A tryptophan stands at one end of the binding site on this DNA alkylation repair protein from Bacillota, next to a mostly nonpolar helical surface edged with charged residues. We follow a 79-residue helical minibinder as it is mutated against that surface. All structures and binding effects here are model predictions, and experiments might show something different.

The target: MTCNEIISQLQAMSSEKHKANVIKLGIPEENSIGVSTTEIRALAKKIEKSQDLAYELWQSGYHEARLLAVLLFDKKKTTLEEVDTLMSDVVSWDLCDHLCKNLIVKMKDFDQLITLWITSQHTYKNGALLR

The starting binder: DIHKAYVLLFFLLLFYYKSKNKDTRKIIKKLFGSFKKFFKKGKKGKPEILKAIKKASKKTKDKEFKILLDSSYEKVKKL

Predicted complex (target, then binder):
């Protein structure tokens, strides 16, 4: 499936109840589709993991596309630079927790990432580590 | 300024998922509650979260977590 086909499918799954819930998280309405986490996980199971596809979905700016993208990154291929870029875009609690729980803690280099973040308060100049 | 608060939340979450220490995880869970209030109240919740961070810093036996908490205190104070 392409990024545009996936976004169209997410939009077809929209409900007013779930859209209101996304807006309550502080997400602008234009970035809120209204798809439950249960439905997003079910869709993720039908899609092969791909760094390129995951990043395209993330770049769309839709909240639900970003939740789905986190599940489509291959934890074995995901770099510290990619994670730092994703973290810099996060402005909601649920996406922050989702990113940590489903990708970052499962990465091959997780222990190295933690050590870097603990010791490098002001040395990494991009994304979350320097804010 | 909301980005700075999410940076601190990332560090708390990562420490939470990394830590095998029951006491450290318990301290972080209490901080999650204070952060949720802070994101909801903004500046109005600042005194409560500063107090919670300071209490956690005094209580924790994890030296690295203490360093993060002390840094977090100063960053929240400036918000």
């Amino acid at each position: 499936m392409t990024c545009n086909e996936i976004i169209s499918q997410l939009q077809a799954m929209s409900s007013e109840k779930h859209k209101a819930n996304v807006i309550k998280l502080g997400i602008p309405e234009e970035n809120s589709i209204g798809v439950s986490t249960t439905e997003i996980r079910a869709l993720a199971k039908k899609i092969e993991k791909s760094q390129d596809l995951a990043y395209e979905l993330w770049q769309s700016g839709y909240h639900e596309a970003r939740l789905l993208a986190v599940l489509l990154f291959d934890k074995k291929k995901t770099t510290l630079e990619e994670v730092d870029t994703l973290m810099s875009d996060v402005v909601s609690w649920d996406l922050c927790d989702h990113l940590c729980k489903n990708l970052i803690v499962k990465m091959k280099d997780f222990d190295q990432l933690i050590t870097l973040w603990i010791t490098s308060q002001h040395t990494y100049k991009n994304g979350a580590l320097l804010r | 300024d909301i980005h700075k608060a999410y940076v601190l939340l990332f560090f708390l979450l990562l420490f939470y998922y990394k830590s095998k220490n029951k006491d450290t995880r318990k301290i972080i869970k209490k901080l999650f509650g204070s952060f949720k209030k802070f994101f909801k109240k903004g500046k109005k919740g600042k005194p409560e979260i500063l107090k919670a961070i300071k209490k956690a810093s005094k209580k924790t036996k994890d030296k690295e977590f203490k360093i993060l908490l002390d840094s977090s205190y100063e960053k929240v104070k400036k918000l």

The tryptophan is the target's W93, and the binder gathers F32, F35, K36 and F39 of helix 2 around it. Helix 1 supplies most other contacts, with F10 and L14 lying on the target's nonpolar patch around C100 and I104. Below, every residue numbered above 79 belongs to the target, and all the others to the binder. Each candidate is made from, and compared with, the best design so far, called the baseline.

The first candidate, L13→M, is predicted to make the binder bind better. Leucine at this helix 1 position touches the target's C96, D97 and C100. Methionine keeps them all and also reaches W93, although the binder's Y6 loses its packing against that ring. The longer, unbranched side chain probably spans this stretch more comfortably. M13 joins the baseline.

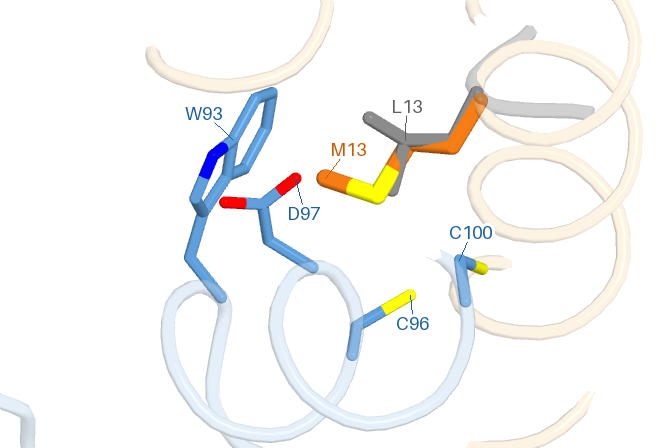
L13→M beside the target's W93, C96, D97 and C100, with the old side chain gray, the new one orange and target residues blue. In every panel, a dashed line is a polar contact in that particular model; a bond that most other predictions lack is treated as absent in the text.

F10→L/L14→E comes out far worse than the baseline in the prediction, with no reliable placement on the target. Before the change, these helix 1 residues together cover M87, C96, L99, C100, I104, F110 and I114. Burying a glutamate there would strip water from its charge, a likely cost, though the smaller leucine may contribute too. The pair is dropped.

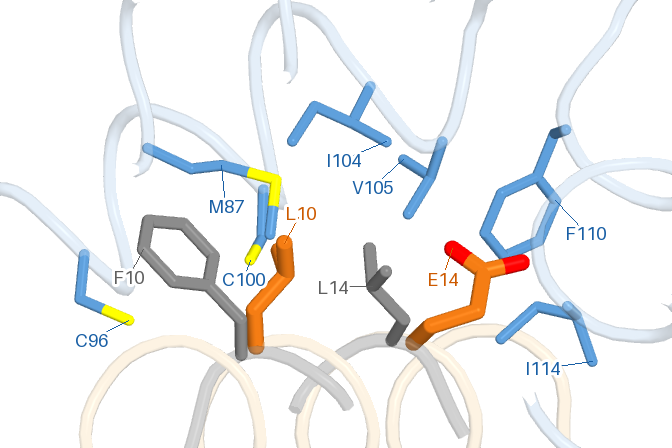
F10→L/L14→E laid onto the baseline's pose, near the target's M87, C100, I104 and F110.

For F32→D/I67→K, the predicted call is sharply reduced binding. On helix 2, aspartate still touches W93 and adds a hydrogen bond to it, but neighbouring F35 and F39 lose the ring. On helix 4, lysine meets I118 as isoleucine did. A hydrogen bond seems poor payment for a broken aromatic cluster, although either new charge could be responsible. Neither is kept.

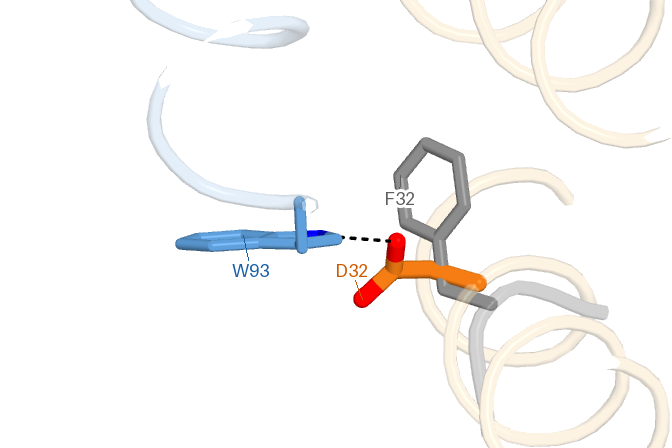
F32→D next to the target's W93.

In terms of predicted binding, V7→I/F10→Y is a long step backward. Position 7, on helix 1, moves from the target's W117 to L129 and L130. Tyrosine at 10 keeps M87, C100 and I104 and finds V83, but leaves C96 and L99. Its hydroxyl may be unwelcome in such oily surroundings, though the two mutations cannot be separated. The baseline stands.

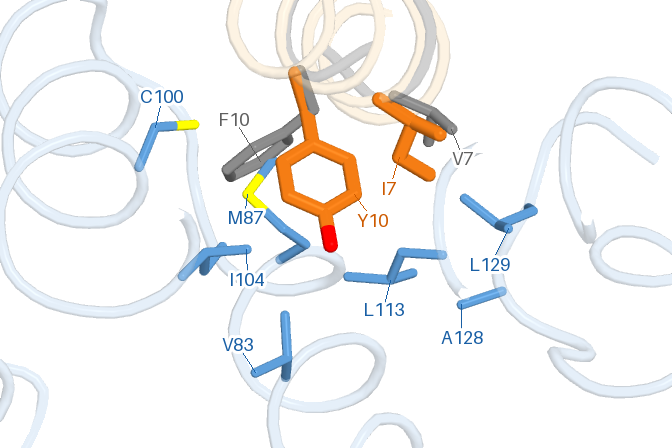
V7→I/F10→Y among the target's V83, M87, C100, I104 and L129.

Against the baseline, L9→V/K18→Y is predicted to leave binding about unchanged. The shorter valine in helix 1 retains W93 and gives up C96. Tyrosine lies against F110 and I114 just as lysine does, which suggests that a lysine's hydrocarbon stem already does the work a ring would. Neither mutation is carried forward.

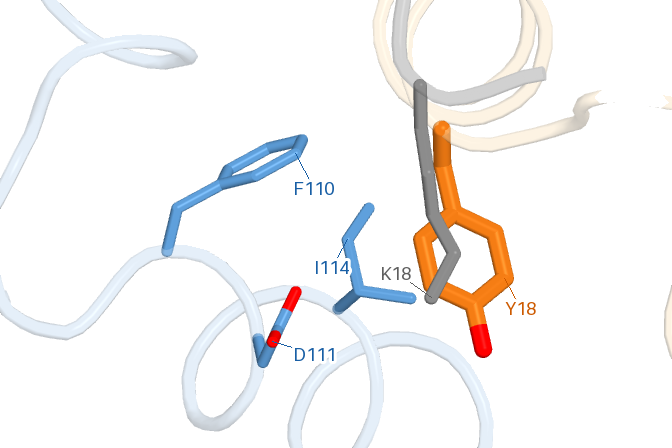
K18→Y beside the target's F110, D111 and I114.

Y6→I/E64→K makes the binder bind worse in the model. Y6, on helix 1, rests against the loop residues V91 and S92 and hydrogen-bonds to the V91 backbone, while E64, on helix 4, touches I118. Neither replacement keeps a lasting contact, and the binder sits differently. Isoleucine's side chain cannot hydrogen-bond, so a lost loop anchor is a plausible cause, with the charge reversal another. Both are set aside.

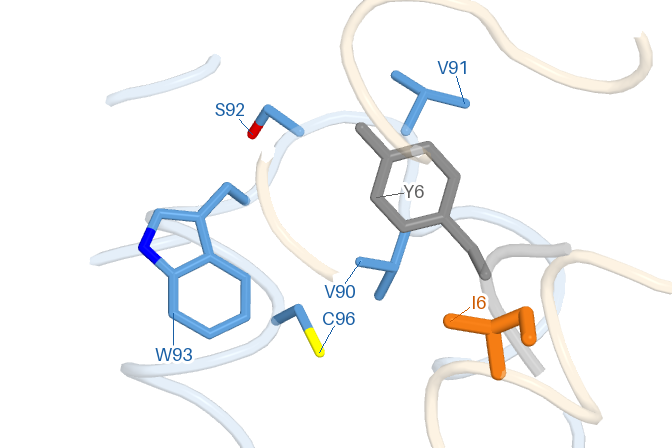
Y6→I near the target's V90, V91, S92 and W93.

F10→Y/Y17→I is computed to be far worse than the baseline, and the model cannot settle on a complex. Isoleucine cannot reproduce the hydrogen bond from Y17 to D97, and it replaces a ring that lies along C100, K101 and V105. Tyrosine at 10 has now appeared in two heavy losses with different partners, which casts suspicion on it without clearing I17. The pair is discarded.

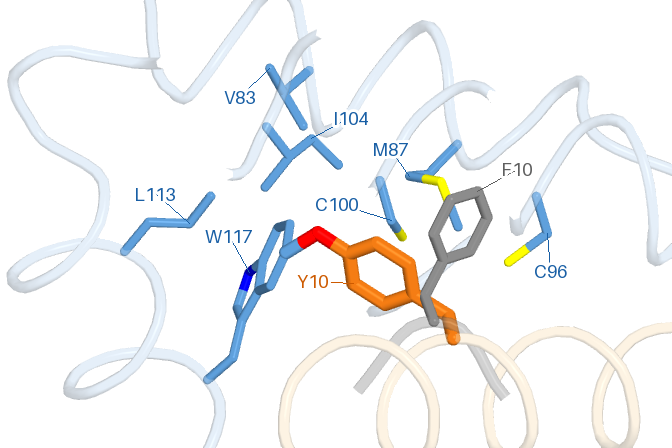
F10→Y among the target's M87, C96, C100 and I104.

With V7→R/K36→R, the prediction is enhanced binding. Valine touches W117, whereas arginine stretches along M87 to form a salt bridge with D84. Its nonpolar stem and charged tip suit this boundary between oily and acidic surface. R36 leans on W93 as lysine did. The salt bridge is the more visible explanation, but the mutations arrive together, and both enter the baseline.

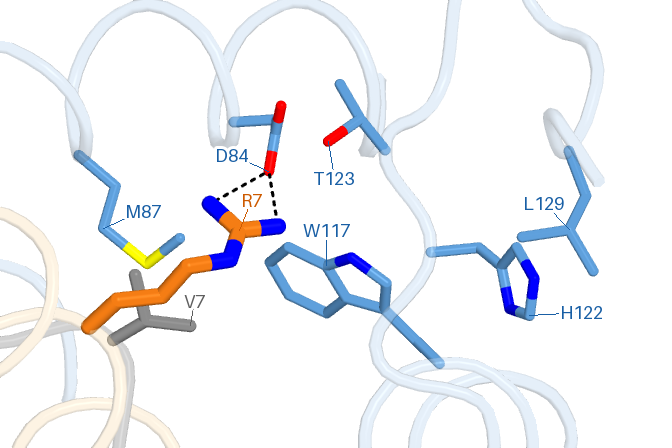
V7→R with the target's D84, M87 and W117.

F10→W/F11→S is a large step back in predicted binding. Tryptophan gains V83 and D84 while losing L99. Next door, F11 covers W117, I118 and Q121, but serine only grazes W117. The bulky indole may crowd its niche, and the serine leaves nonpolar surface uncovered. Even new hydrogen bonds from R7 do not compensate, so the baseline stays.

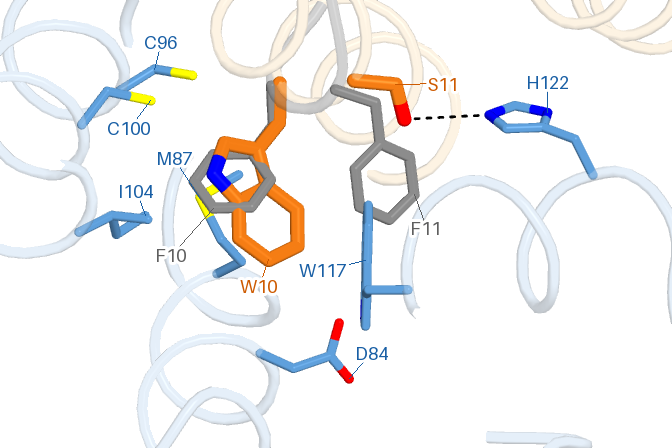
F10→W/F11→S near the target's M87, C96, C100, I104 and W117.

L14→Y/E64→Y is expected to leave the binder about as good as the baseline. Y14 turns from C100 and I104 toward V105 and F110, and hydrogen-bonds to D111. Position 64 moves from T115 to I118 and T119. The binder shifts, and F11 loses W117, I118 and Q121. Gains and losses appear to cancel, and neither tyrosine is retained.

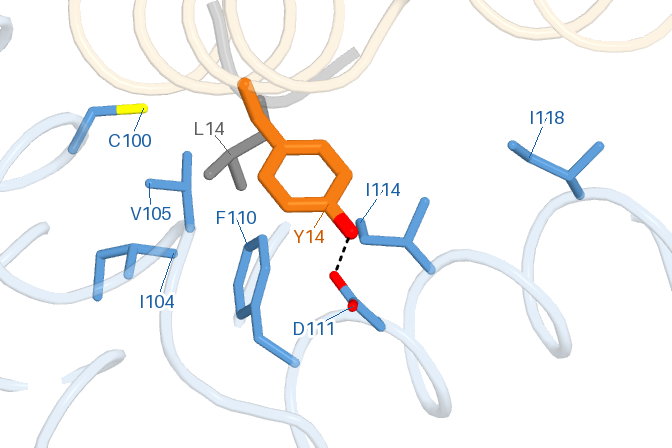
L14→Y with the target's I104, V105, F110, D111 and I114.

L8→I/F10→M makes the modelled binder bind better. Leucine at 8, on helix 1, has no consistent target contact, but isoleucine reaches W117. Methionine keeps M87, C96 and C100 while giving up L99, I104 and W117, and nearby Y6, L14 and Y17 each gain a contact. A flexible nonpolar chain may let the helix settle more snugly, though I8 could equally deserve credit. Both join the baseline.

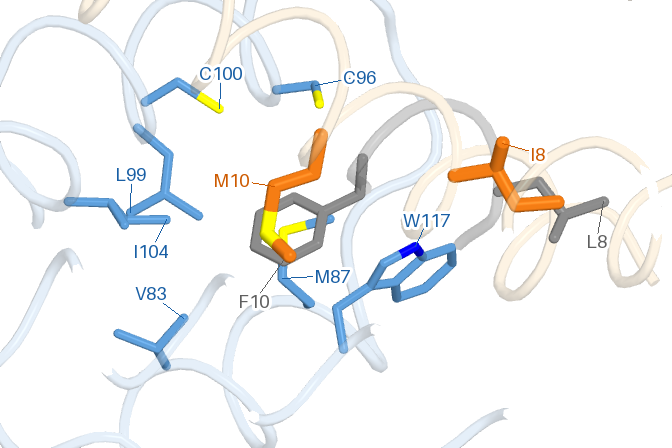
L8→I/F10→M among the target's M87, C96, C100 and W117.

K18→M/E74→I scores as roughly equivalent to the baseline in predicted binding. Methionine keeps F110 and adds I114, while isoleucine on helix 4 loses the glutamate's contact with Q121. As with tyrosine earlier, position 18 seems to accept an uncharged side chain without any clear reward. Neither mutation is adopted.

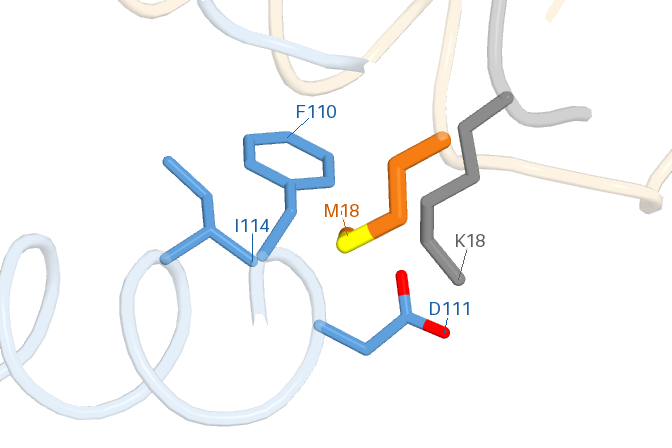
K18→M beside the target's F110, D111 and I114.

For L14→V/S72→M, the predicted call is no real effect on binding. Valine keeps C100, I104, V105 and F110 and also meets I114, so a smaller aliphatic side chain appears adequate here. S72, on helix 4, only brushes W117, and methionine finds no regular partner. The baseline is unchanged.

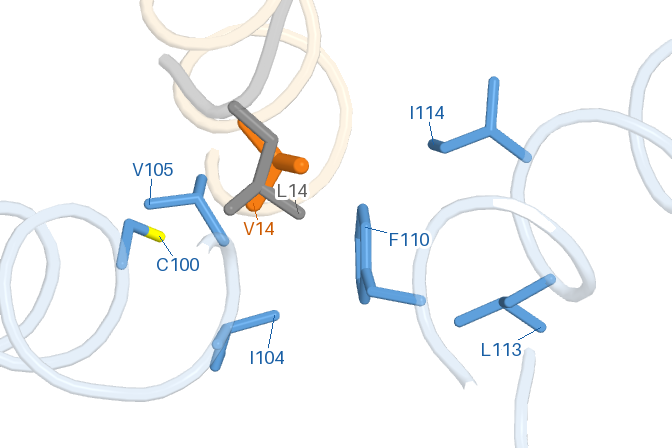
L14→V among the target's C100, I104, V105, F110 and I114.

In predicted binding, R7→H/L68→Y is a step backward. R7 makes the salt bridge to D84 and hydrogen-bonds to both S88 and the D84 backbone. Histidine, shorter and mostly uncharged, loses all of these and simply rests against M87 and W117. Y68, on helix 4, makes fuller contact with W117 than leucine does. The lost polar network is the likelier cause, and the baseline keeps its arginine and leucine.

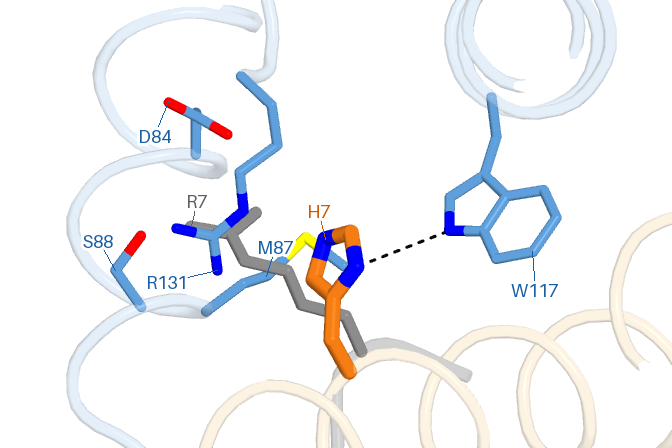
R7→H near the target's D84, M87, S88 and W117.

Against the baseline, L14→I/F39→L is predicted to give an essentially unchanged binder. Isoleucine trades V105 for I114 and keeps C100, I104 and F110. Leucine at 39 still touches W93, suggesting that this member of the helix 2 cluster need not be aromatic. These conservative swaps are not carried forward.

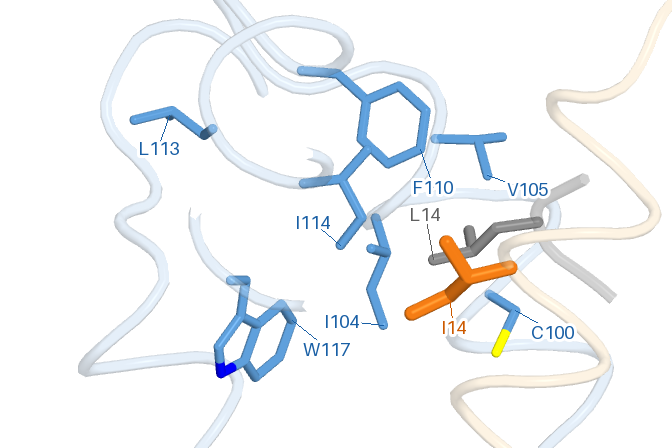
L14→I among the target's C100, I104, F110 and I114.

L14→F/S72→T makes the binder bind worse, according to the model. Phenylalanine keeps the leucine's partners and adds M87, L113 and I114, while threonine loses a faint touch on W117. The contacts alone do not explain the loss. The ring may be crowded inside the patch, whereas the earlier tyrosine turned toward D111 as the binder shifted. Both mutations are dropped.

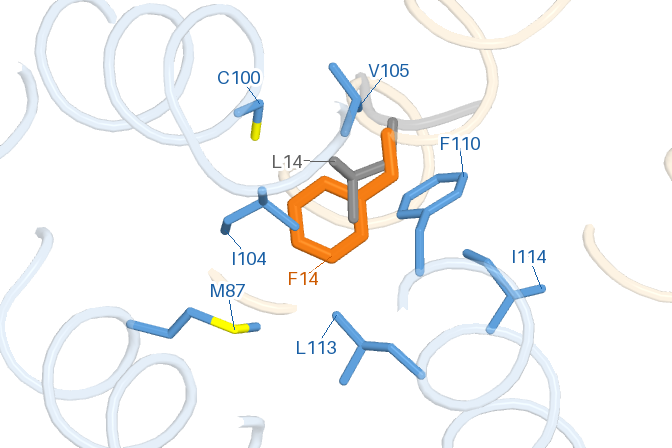
L14→F with the target's M87, I104, F110, L113 and I114.

H3→V/I67→A comes out better than the baseline in the prediction. Near the start of helix 1, histidine hydrogen-bonds to the S88 backbone and touches D89 and V91, while valine contacts only S88. Alanine retains just a trace of the isoleucine's contact with I118. Elsewhere, R7 gains Y124 and the binder's K75 hydrogen-bonds to the W117 backbone. Trimming the edges may allow closer seating, though neither mutation is isolated. Both enter the baseline.

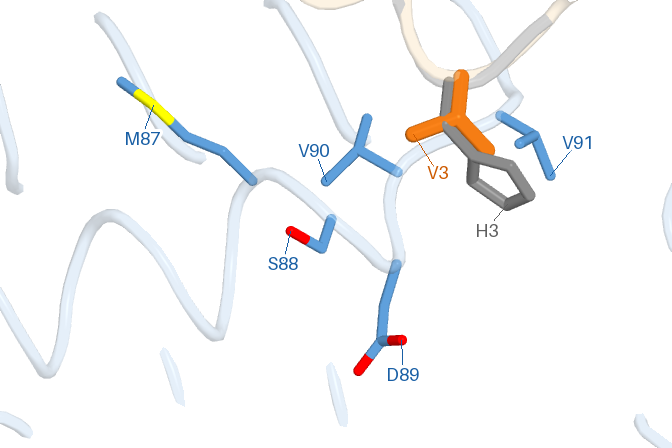
H3→V beside the target's S88, D89 and V91.

For L14→R/K18→R, the predicted call is greatly reduced binding, with no dependable bound arrangement. Leucine lies on C100, I104, V105 and F110, and lysine touches F110. The change at 18 preserves charge at a position that has tolerated other swaps, so suspicion falls on R14. Like glutamate earlier, it would bring a charge into the nonpolar patch. The pair is not kept.

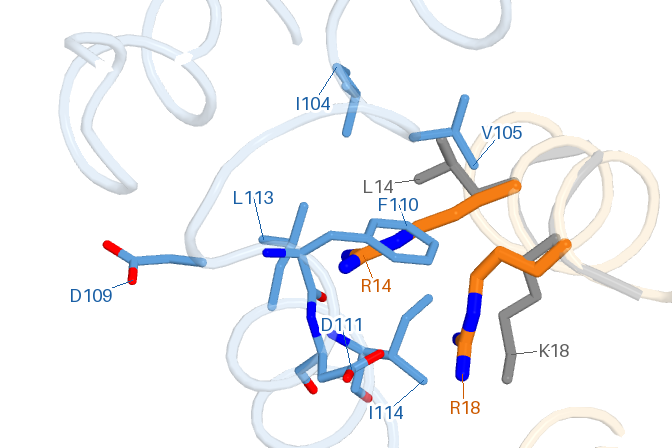
L14→R/K18→R laid onto the baseline's pose, near the target's I104, V105, F110 and D111.

The best design overall carries H3→V/V7→R/L8→I/F10→M/L13→M/K36→R/I67→A. It is predicted to bind far better than the starting binder, and its interface is modelled with confidence.

Its sequence: DIVKAYRILMFLMLFYYKSKNKDTRKIIKKLFGSFRKFFKKGKKGKPEILKAIKKASKKTKDKEFKALLDSSYEKVKKL

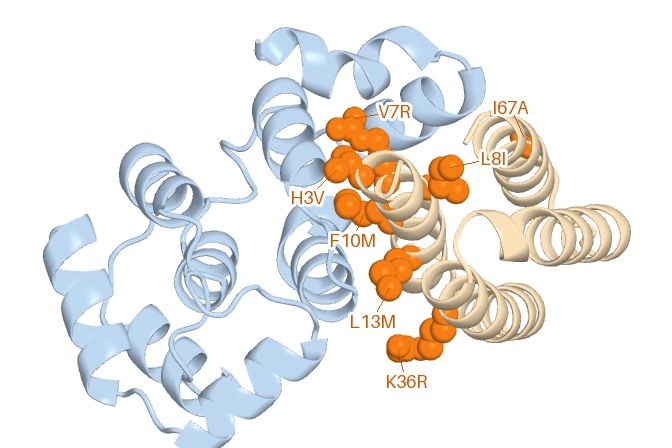
The whole final complex, with the target pale blue, the binder pale orange and side chains that differ from the start as orange spheres.

What the predictions favor against this target is a helix with flexible or modestly sized nonpolar side chains at its centre. Methionine suits binder position 10, against M87, C96 and C100, and position 13, where it reaches W93. Position 14 takes leucine, valine or isoleucine against I104 and F110, while F11 and I8 cover W117. On helix 2, the favored designs keep W93 surrounded by F32, F35, the long chain of R36 and a nonpolar residue at 39.

Polar groups are favored at the rim, where they have partners: arginine at 7 for D84 and S88, tyrosine at 6 for the backbone around V91 and W93, and tyrosine at 17 for D97. Position 18 is permissive, and small residues do well together at 3 and 67.

The predictions argue against either charge at 14, tyrosine or tryptophan at 10, and, less firmly, phenylalanine at 14, serine at 11 and aspartate at 32. Most of this evidence comes from paired mutations, so each preference is an inference. Throughout, how well a side chain suits its surroundings appears to matter more than how many residues it touches.